The binder covers a largely hydrophobic surface of a bacterial carbamoyl-phosphate synthase (glutamine-hydrolyzing), made up of an exposed strand and the helices on either side. It is an 87-residue minibinder that pairs its first strand with the target's and lays its own helix alongside.

Target: MPDFPIFGICLGHQMITHALGGKTFKLKFGHRGGNQPVKNIETGKVSITAQNHGFAADPQSLEKAGAVVTEINLNDNTVEGLRHKELPIFSVQYHPEAAPGPNDADPLFLDFYRLIEKRKAGKI

Starting binder: PPPSLRAIIIFDDPDGGEIELLIFDSDGKLLLEVISKGGKLKIYIRDKDGNVKVLRFKLKDDDDKSEEKIFKFFVKFLKFLIKLQKQ

Predicted starting complex, target first:
């Protein structure tokens, strides 16, 4: 029961950072465009992402808040993903095309993606 | 007894300038939906029988600060949900 996961995407990643007690800082130029290379530090996988944001999470503040940086932007090493060490909390700064991984077999993510697809199609 | 929670997802819609927080039960049914768009906040609350209660709030009277207030609202709500995870 109390072990329900919390997932943050895009602005939700920044909100989770603050909710954990971390901080964000303003990027000099922002990350805006469709060619932002992101590395998952835990798997080594690199993905090309689309981003539109002007703030990033401060990695030292995340570490103090009990979080682990899981993804970084290869252009400037800014935080692109986090998980909490003990609580089921994770987030990504970019908008994932398929959301958090097809390897997440939890059927609730399928319901989430279907809702998002219906809204993009203007059906709801 | 309160329904079992399964997952909480918070995101912004890249196309619409909309912030959403979704709470699902263990059966994948949407229990709570909080939507912020255009300085307005809507909360959809669903019971076990499928009845939907809708609450609406406007923050437009302080237009330069409405986005900051919305952000702080979601951060406070997330802090509450994280507290529940610890119990």
């Amino acid at each position: 029961m109390p072990d329900f996961p919390i997932f943050g995407i895009c602005l939700g990643h920044q909100m989770i950072t603050h909710a954990l007690g971390g901080k964000t800082f303003k990027l000099k130029f922002g990350h805006r465009g469709g060619n932002q290379p992101v590395k998952n530090i835990e798997t080594g996988k690199v993905s090309i992402t689309a981003q539109n944001h002007g703030f990033a999470a401060d990695p030292q503040s995340l570490e103090k808040a009990g979080a682990v940086v899981t993804e970084i932007n290869l252009n400037d090493n800014t935080v692109e993903g986090l998980r909490h060490k003990e609580l089921p909390i994770f987030s990504v700064q970019y908008h994932p095309e398929a959301a958090p991984g097809p390897n997440d077999a939890d059927p609730l993510f399928l319901d989430f993606y279907r809702l998002i697809e219906k809204r993009k199609a203007g059906k709801i | 007894p309160p329904p079992s929670l399964r997952a909480i997802i918070i995101f912004d819609d890249p196309d619409g300038g909309e912030i959403e927080l979704l709470i699902f039960d263990s059966d994948g049914k949407l229990l709570l939906e909080v939507i912020s768009k255009g300085g307005k906040l809507k909360i959809y609350i669903r019971d076990k029988d499928g009845n939907v209660k809708v609450l609406r709030f406007k923050l437009k009277d302080d237009d330069d600060k409405s986005e900051e207030k919305i952000f702080k609202f979601f951060v406070k709500f997330l802090k509450f949900l994280i507290k529940l995870q610890k119990q």

All structures and effects here come from computational prediction, with nothing measured. Each variant is compared with the parent, the best design so far, and every change is in the binder.

## Variant 1

Q: R6 forms a salt bridge with target D106 and touches L108, while V75 sits against target M15, H18 and A19. What do R6→V and V75→Y do?

A: They are predicted to impair binding severely. V6 loses both partners and Y75 loses target M15. The missing charge or the bulky ring could be responsible.

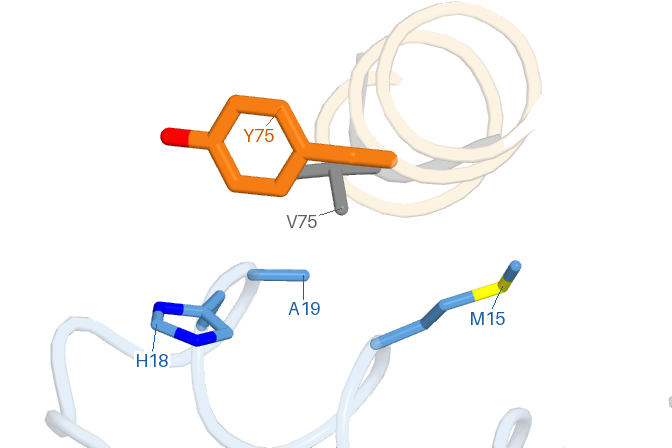
V75→Y beside target M15, H18 and A19, with the old side chain gray, the new one orange and target residues blue. Here and below, any dashes link polar atoms that lie close in one sampled model; the discussion ignores those that don't recur across predictions.

## Variant 2

Q: I10 pairs its backbone with target F7 and I9. Q85 hydrogen-bonds to the target F4 backbone and contacts F4, I6, P88 and I89. What follows from I10→V and Q85→L?

A: Predicted binding is about the same, and the parent stays. V10 loses the pairing, and L85 keeps the packing without the hydrogen bond. The contacts do not explain why these losses cost so little.

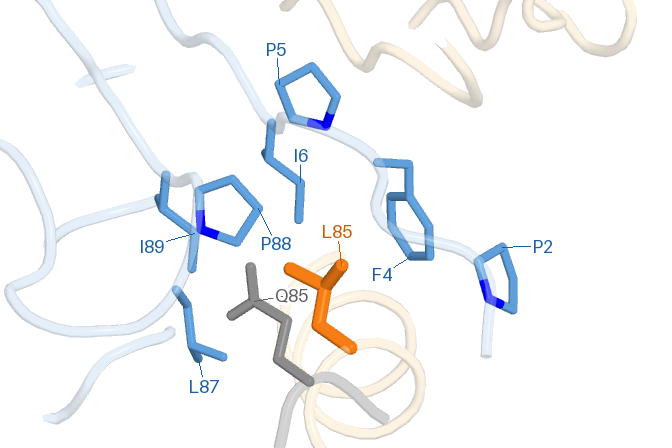
Q85→L among target F4, I6, P88 and I89.

## Variant 3

Q: L5 rests on target F4, and I19 on target L11 and M15. How do L5→R and I19→H fare?

A: The pair is predicted to impair binding. R5 only grazes the target, and H19 loses M15. Both put polar groups against greasy partners, a plausible cost.

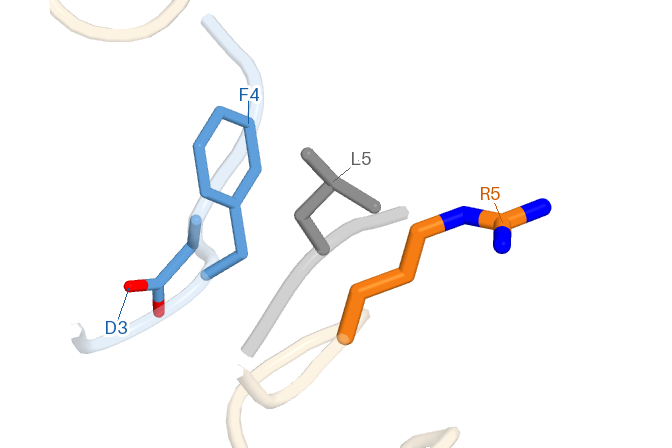
L5→R near target D3 and F4.

## Variant 4

Q: What if I19→L, again over target L11 and M15, comes with K86→D, where lysine lies against target L87?

A: This variant is also predicted to impair binding. L19 keeps both partners, but D86 has no stable contact, and binder Q85 loses target I6 and I89. Short, charged aspartate may unsettle the helix end.

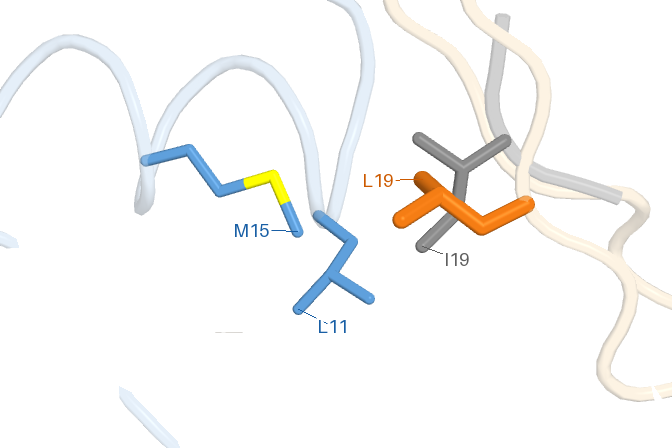
I19→L against target L11 and M15.

## Variant 5

Q: R6 bridges to target D106, I9 touches target F7 and F112, and L22 also meets F112. What comes of R6→D, I9→L and L22→F?

A: Together they are predicted to impair binding. D6 loses the bridge, L9 and F22 trade target F112 for I116, and binder E20 loses its bridge to target R119. Losing two charge pairs may outweigh the new packing.

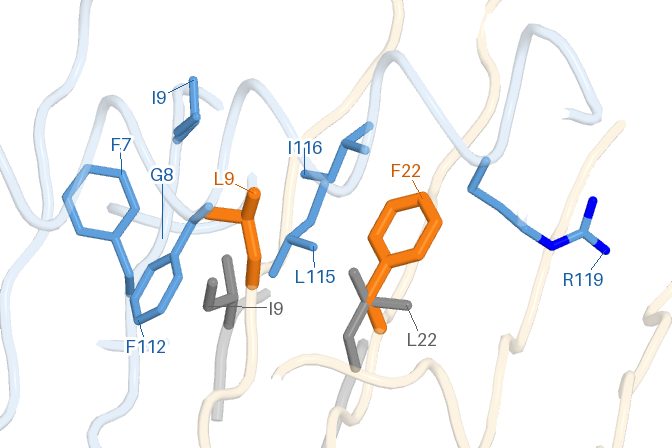
I9→L and L22→F near target F7, F112, I116 and R119.

## Variant 6

Q: A7 touches target P5, I9 meets target F7 and F112, and I10 pairs with the target strand and touches G12. What about A7→R, I9→L and I10→V?

A: The trio is predicted to improve binding and becomes the parent. R7 bridges to target D111 and lies on F112. L9 adds target I116, and V10 adds I16 while keeping the pairing. The strand seems to fit more fully, though no single change can take the credit.

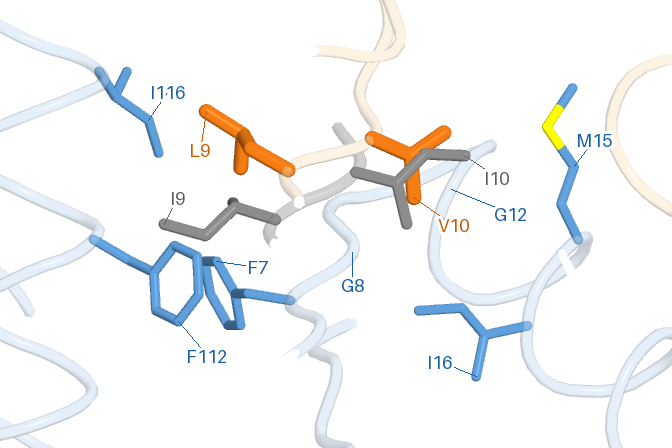
I10→V and I9→L near target F7, G12, I16, F112 and I116.

## Variant 7

Q: P3 has no stable contact, L9 nestles among target F7, F112 and I116, and K86 meets target L87. What happens with P3→K, L9→R and K86→R?

A: They are predicted to impair binding. The binder docks differently, with K3 and R9 unengaged and R86 barely in contact. A charge probably suits the hydrophobic site of L9 poorly.

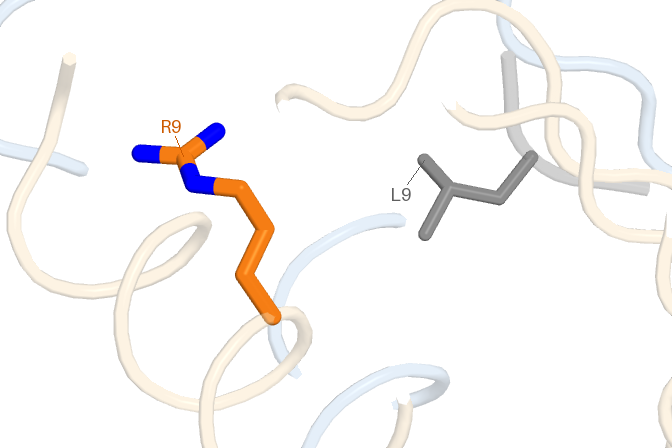
L9→R with the old binder laid onto the new pose, and no target residue close enough to draw.

## Variant 8

Q: R7 bridges to target D111, and Q85 hydrogen-bonds to target F4. Do R7→M and Q85→M make a difference?

A: Predicted binding hardly moves, so neither is kept. M7 lies on target P5, F112 and L115, and M85 on target F4, I6, L87 and P88. Broader nonpolar packing may make up for the lost polar bonds.

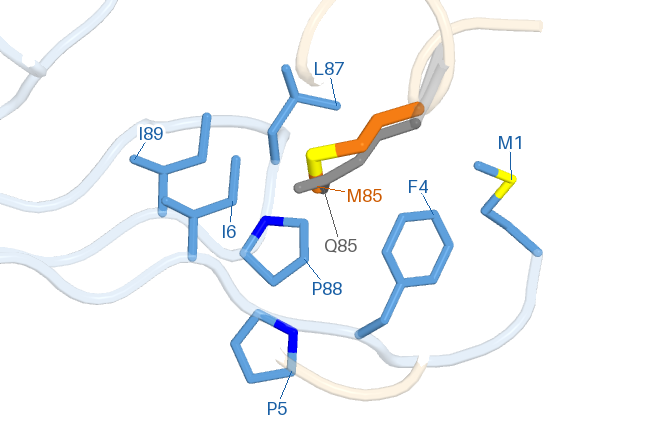
Q85→M among target F4, I6, L87 and P88.

## Variant 9

Q: L5 now touches target D3 and P5, while L84 brushes target F4. What results from L5→F and L84→I?

A: Binding is predicted to stay much the same, and the parent stands. F5 loses contact as I84 settles on target F4, suggesting that these peripheral positions contribute little.

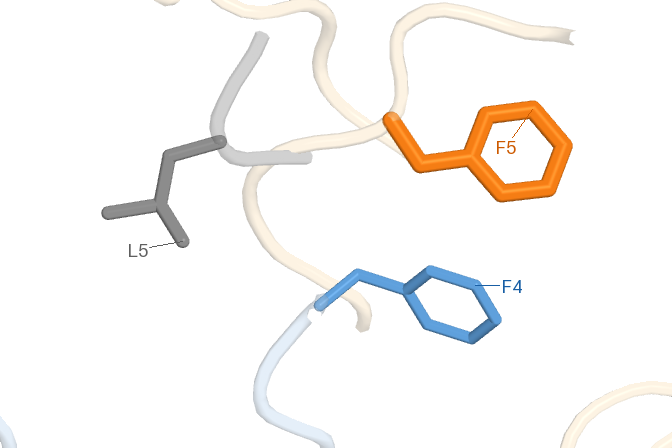
L5→F near target F4, with the old binder laid onto the new pose.

## Variant 10

Q: F71 spans target L11, Q14, M15 and H18, and F74 also touches M15. What is the effect of F71→S and F74→M?

A: The changes are predicted to impair binding. The pose differs, and S71 scarcely reaches target M15, though M74 holds it. Serine is probably too small to replace the ring.

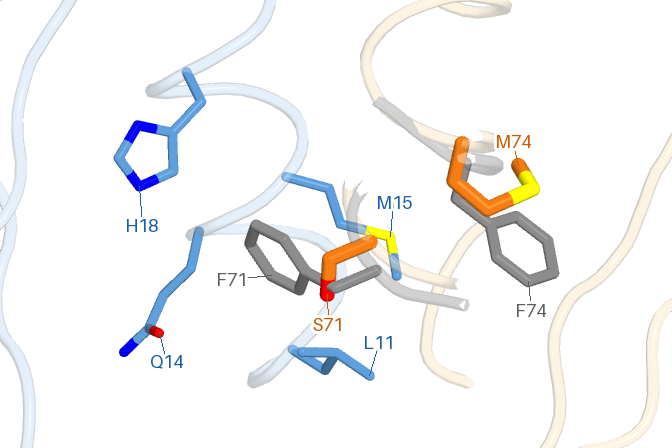
F71→S and F74→M by target L11, Q14, M15 and H18.

## Variant 11

Q: F11 rests on target I9, and Q87 has no lasting contact. Where do F11→R and Q87→A lead?

A: They are predicted to improve binding, and both pass into the new parent. R11 keeps target I9 and bridges to E97, despite the like charge of target R119 nearby. A87 only skims target M1, so the bridge is the likelier cause, although it is not tested alone.

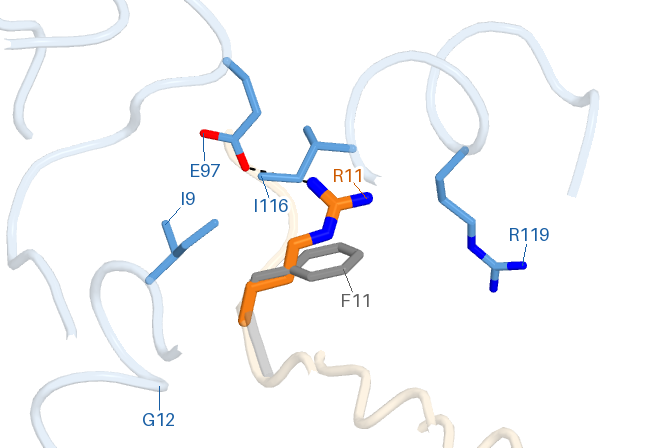
F11→R near target I9, E97 and R119.

## Variant 12

Q: V10 pairs with the target strand and touches G12 and I16, while Q85 meets target F4 and P88. How does the design take V10→A and Q85→D?

A: The pair is predicted to impair binding greatly. In an altered pose, A10 loses contact and D85 sits near target D3. Lost packing and repulsion between the acids may both contribute.

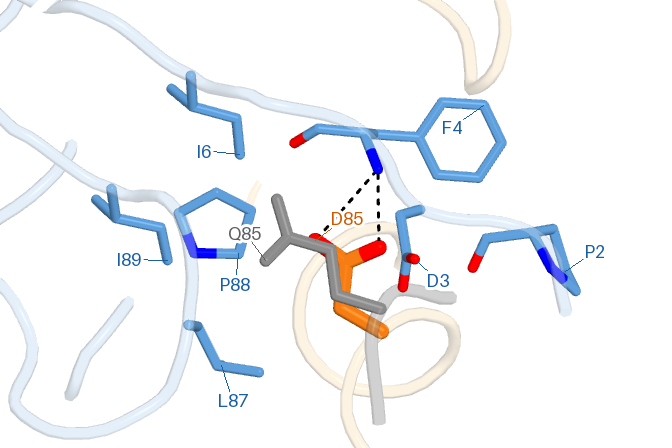
Q85→D near target D3, F4 and L87.

## Variant 13

Q: L9 contacts target F7, I9, F112 and I116, and F71 covers target L11, Q14, M15 and H18. What do L9→R and F71→M bring?

A: They are predicted to impair binding sharply. The pose changes, R9 is again unengaged, and M71 keeps only target L11 and M15. Two hydrophobic anchors appear weakened at once.

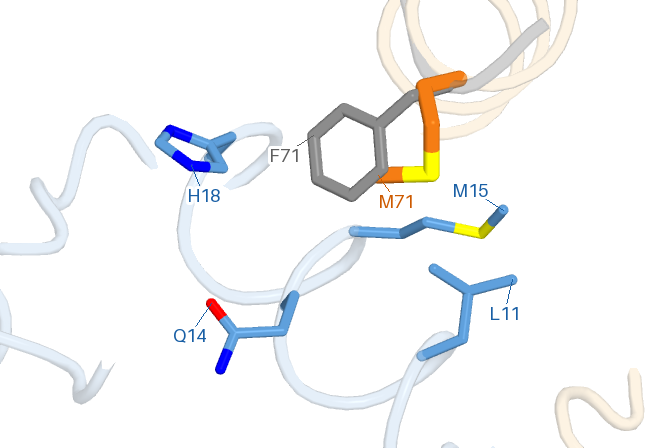
F71→M against target L11, Q14, M15 and H18.

## Variant 14

Q: L5 grazes target D3, R11 bridges to target E97, and K86 touches target L87. What about L5→Y, R11→I and K86→S?

A: This set is predicted to impair binding. Y5 and I11 have no stable partners, S86 barely reaches target L87, and binder L9 loses target F112. Removing the bridge may loosen the strand.

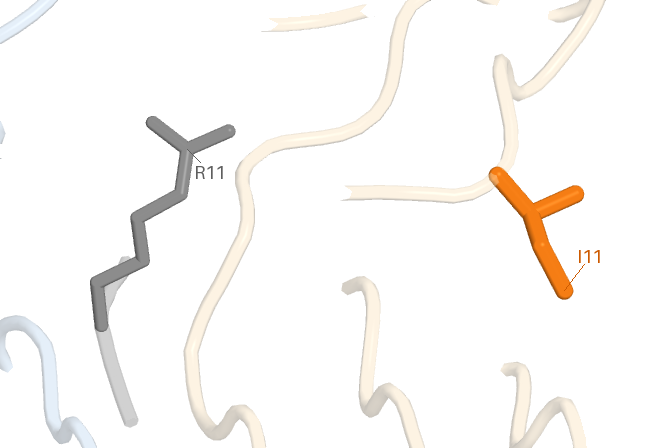
R11→I with the old binder laid onto the new pose, and no target residue near enough to show.

## Variant 15

Q: R7 and R11 bridge to target D111 and E97, and L81 brushes target F4. What follows R7→N, R11→M and L81→F?

A: The variant is predicted to impair binding heavily. Both bridges vanish, and N7 keeps only target F112. Packing by M11 on target I9 and R119, and by F81 on target F4, apparently cannot compensate.

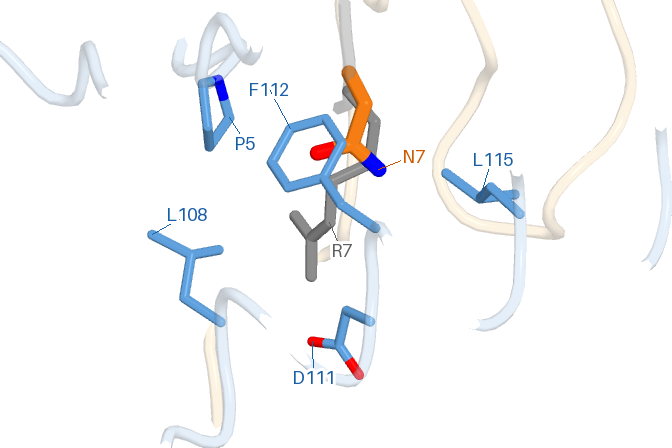
R7→N near target D111, F112 and L115.

## Variant 16

Q: I8 pairs with target P5 and F7, E33 bridges to target R119, and Q85 hydrogen-bonds to target F4. How do I8→Y, E33→W and Q85→F fare?

A: The three rings are predicted to impair binding severely. The binder repositions, and F85 gains partners while Y8 and W33 have none. Losing the strand pairing and the bridge probably outweighs that gain.

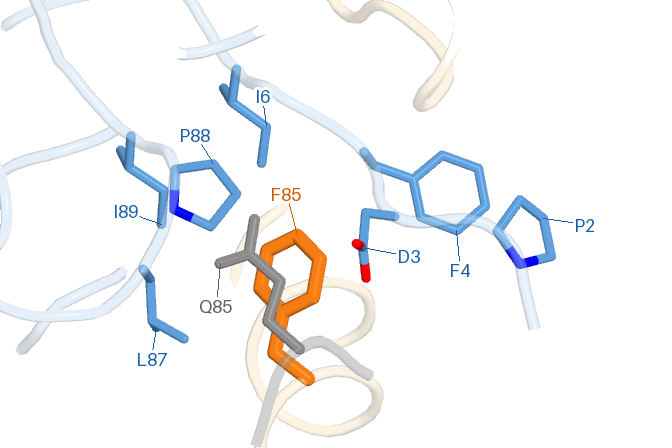
Q85→F among target F4, I6, L87, P88 and I89.

## Variant 17

Q: R6 now grazes target F4 and P5, V10 pairs with target F7 and I9, and G28 skims target L115. What happens with R6→I, V10→G and G28→W?

A: They are predicted to impair binding greatly. I6 meets target F4 and W28 meets Y113, but the pose shifts and binder R7 loses its bridge. G10 pairs with target I9 and L11 instead, suggesting that flexible glycine lets the strand slip.

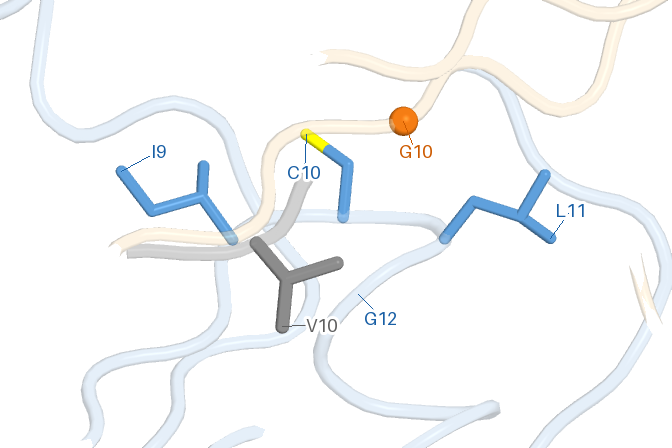
V10→G by target I9, C10, L11 and G12, with the old binder laid onto the new pose.

## Variant 18

Q: F71 covers target L11, Q14, M15 and H18, and Q85 meets target F4 and P88. What comes of F71→S with Q85→W?

A: The combination is predicted to impair binding sharply. In a different pose, W85 packs widely and hydrogen-bonds to the target P2 backbone, while S71 has no lasting contact. Bulk at one end of the helix seems unable to replace the anchor at the other.

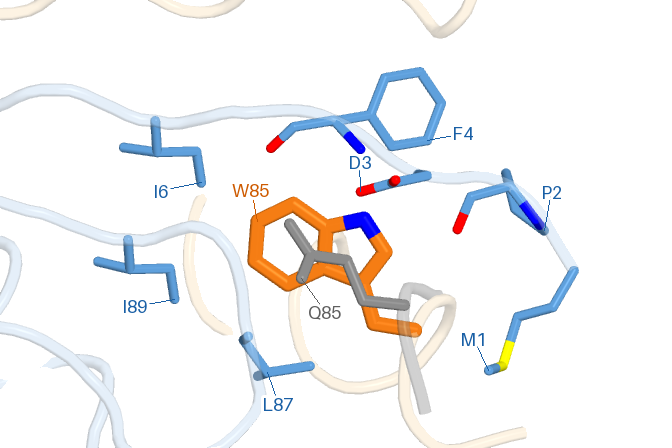
Q85→W near target P2, F4, I6, L87 and I89.

## Variant 19

Q: E20 bridges to target R119, F24 touches target L115 and I124, and F74 meets target M15. What do E20→R, F24→M and F74→L do?

A: They are predicted to impair binding strongly. R20 faces the like charge of target R119, M24 loses I124, and L74 keeps M15. Turning attraction into repulsion is a likely cause.

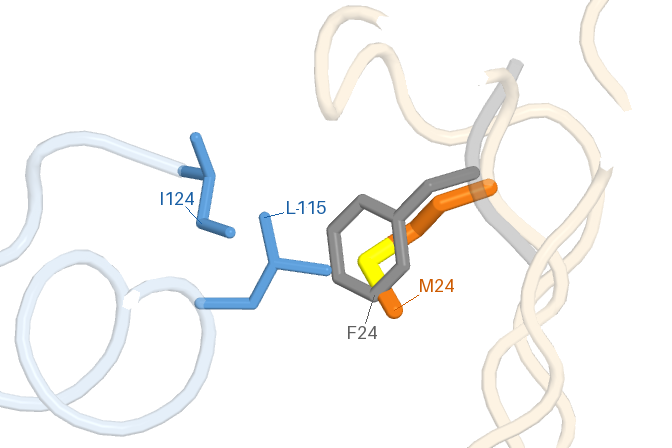
F24→M near target L115 and I124.

## What this target wants

The best design is variant 11, which carries A7→R, I9→L, I10→V, F11→R and Q87→A. It is predicted to bind better than the starting design, with a confidently modelled interface.

Final binder: PPPSLRRILVRDDPDGGEIELLIFDSDGKLLLEVISKGGKLKIYIRDKDGNVKVLRFKLKDDDDKSEEKIFKFFVKFLKFLIKLQKA

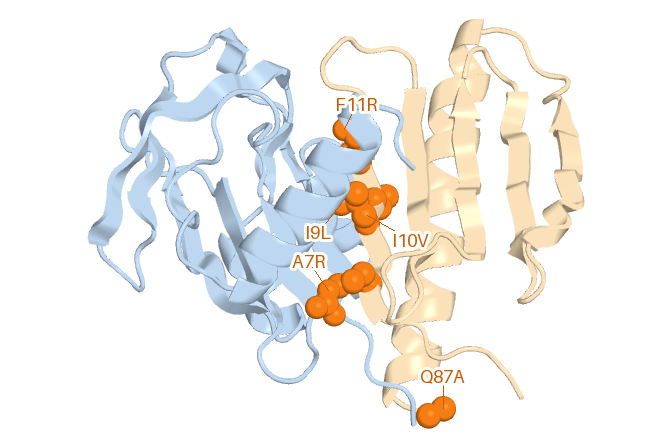
The final complex, with the target pale blue, the binder pale orange and side chains that differ from the start as orange spheres.

The predictions favor a paired hydrophobic strand at binder positions 8 to 10, with branched side chains and L9 reaching target F7, F112 and I116. Charges flank it: binder R7 and R11 face target D111 and E97, while binder E20 and E33 face target R119. Methionine at 7 is tolerated alongside methionine at 85.

On the binder helix, they favor aromatic F71 and hydrophobic F74, V75, L78 and I82, covering the target helix around M15 and A19. Binder I19 adds to that cover. Position 85 accepts glutamine, leucine or methionine, and lysine suits 86.

Since the changes come in groups, individual blame is uncertain. Still, the predictions argue against arginine at binder positions 9 or 20, alanine or glycine at 10, removing R11 or the ring at 71, and aspartate or large aromatics at 85.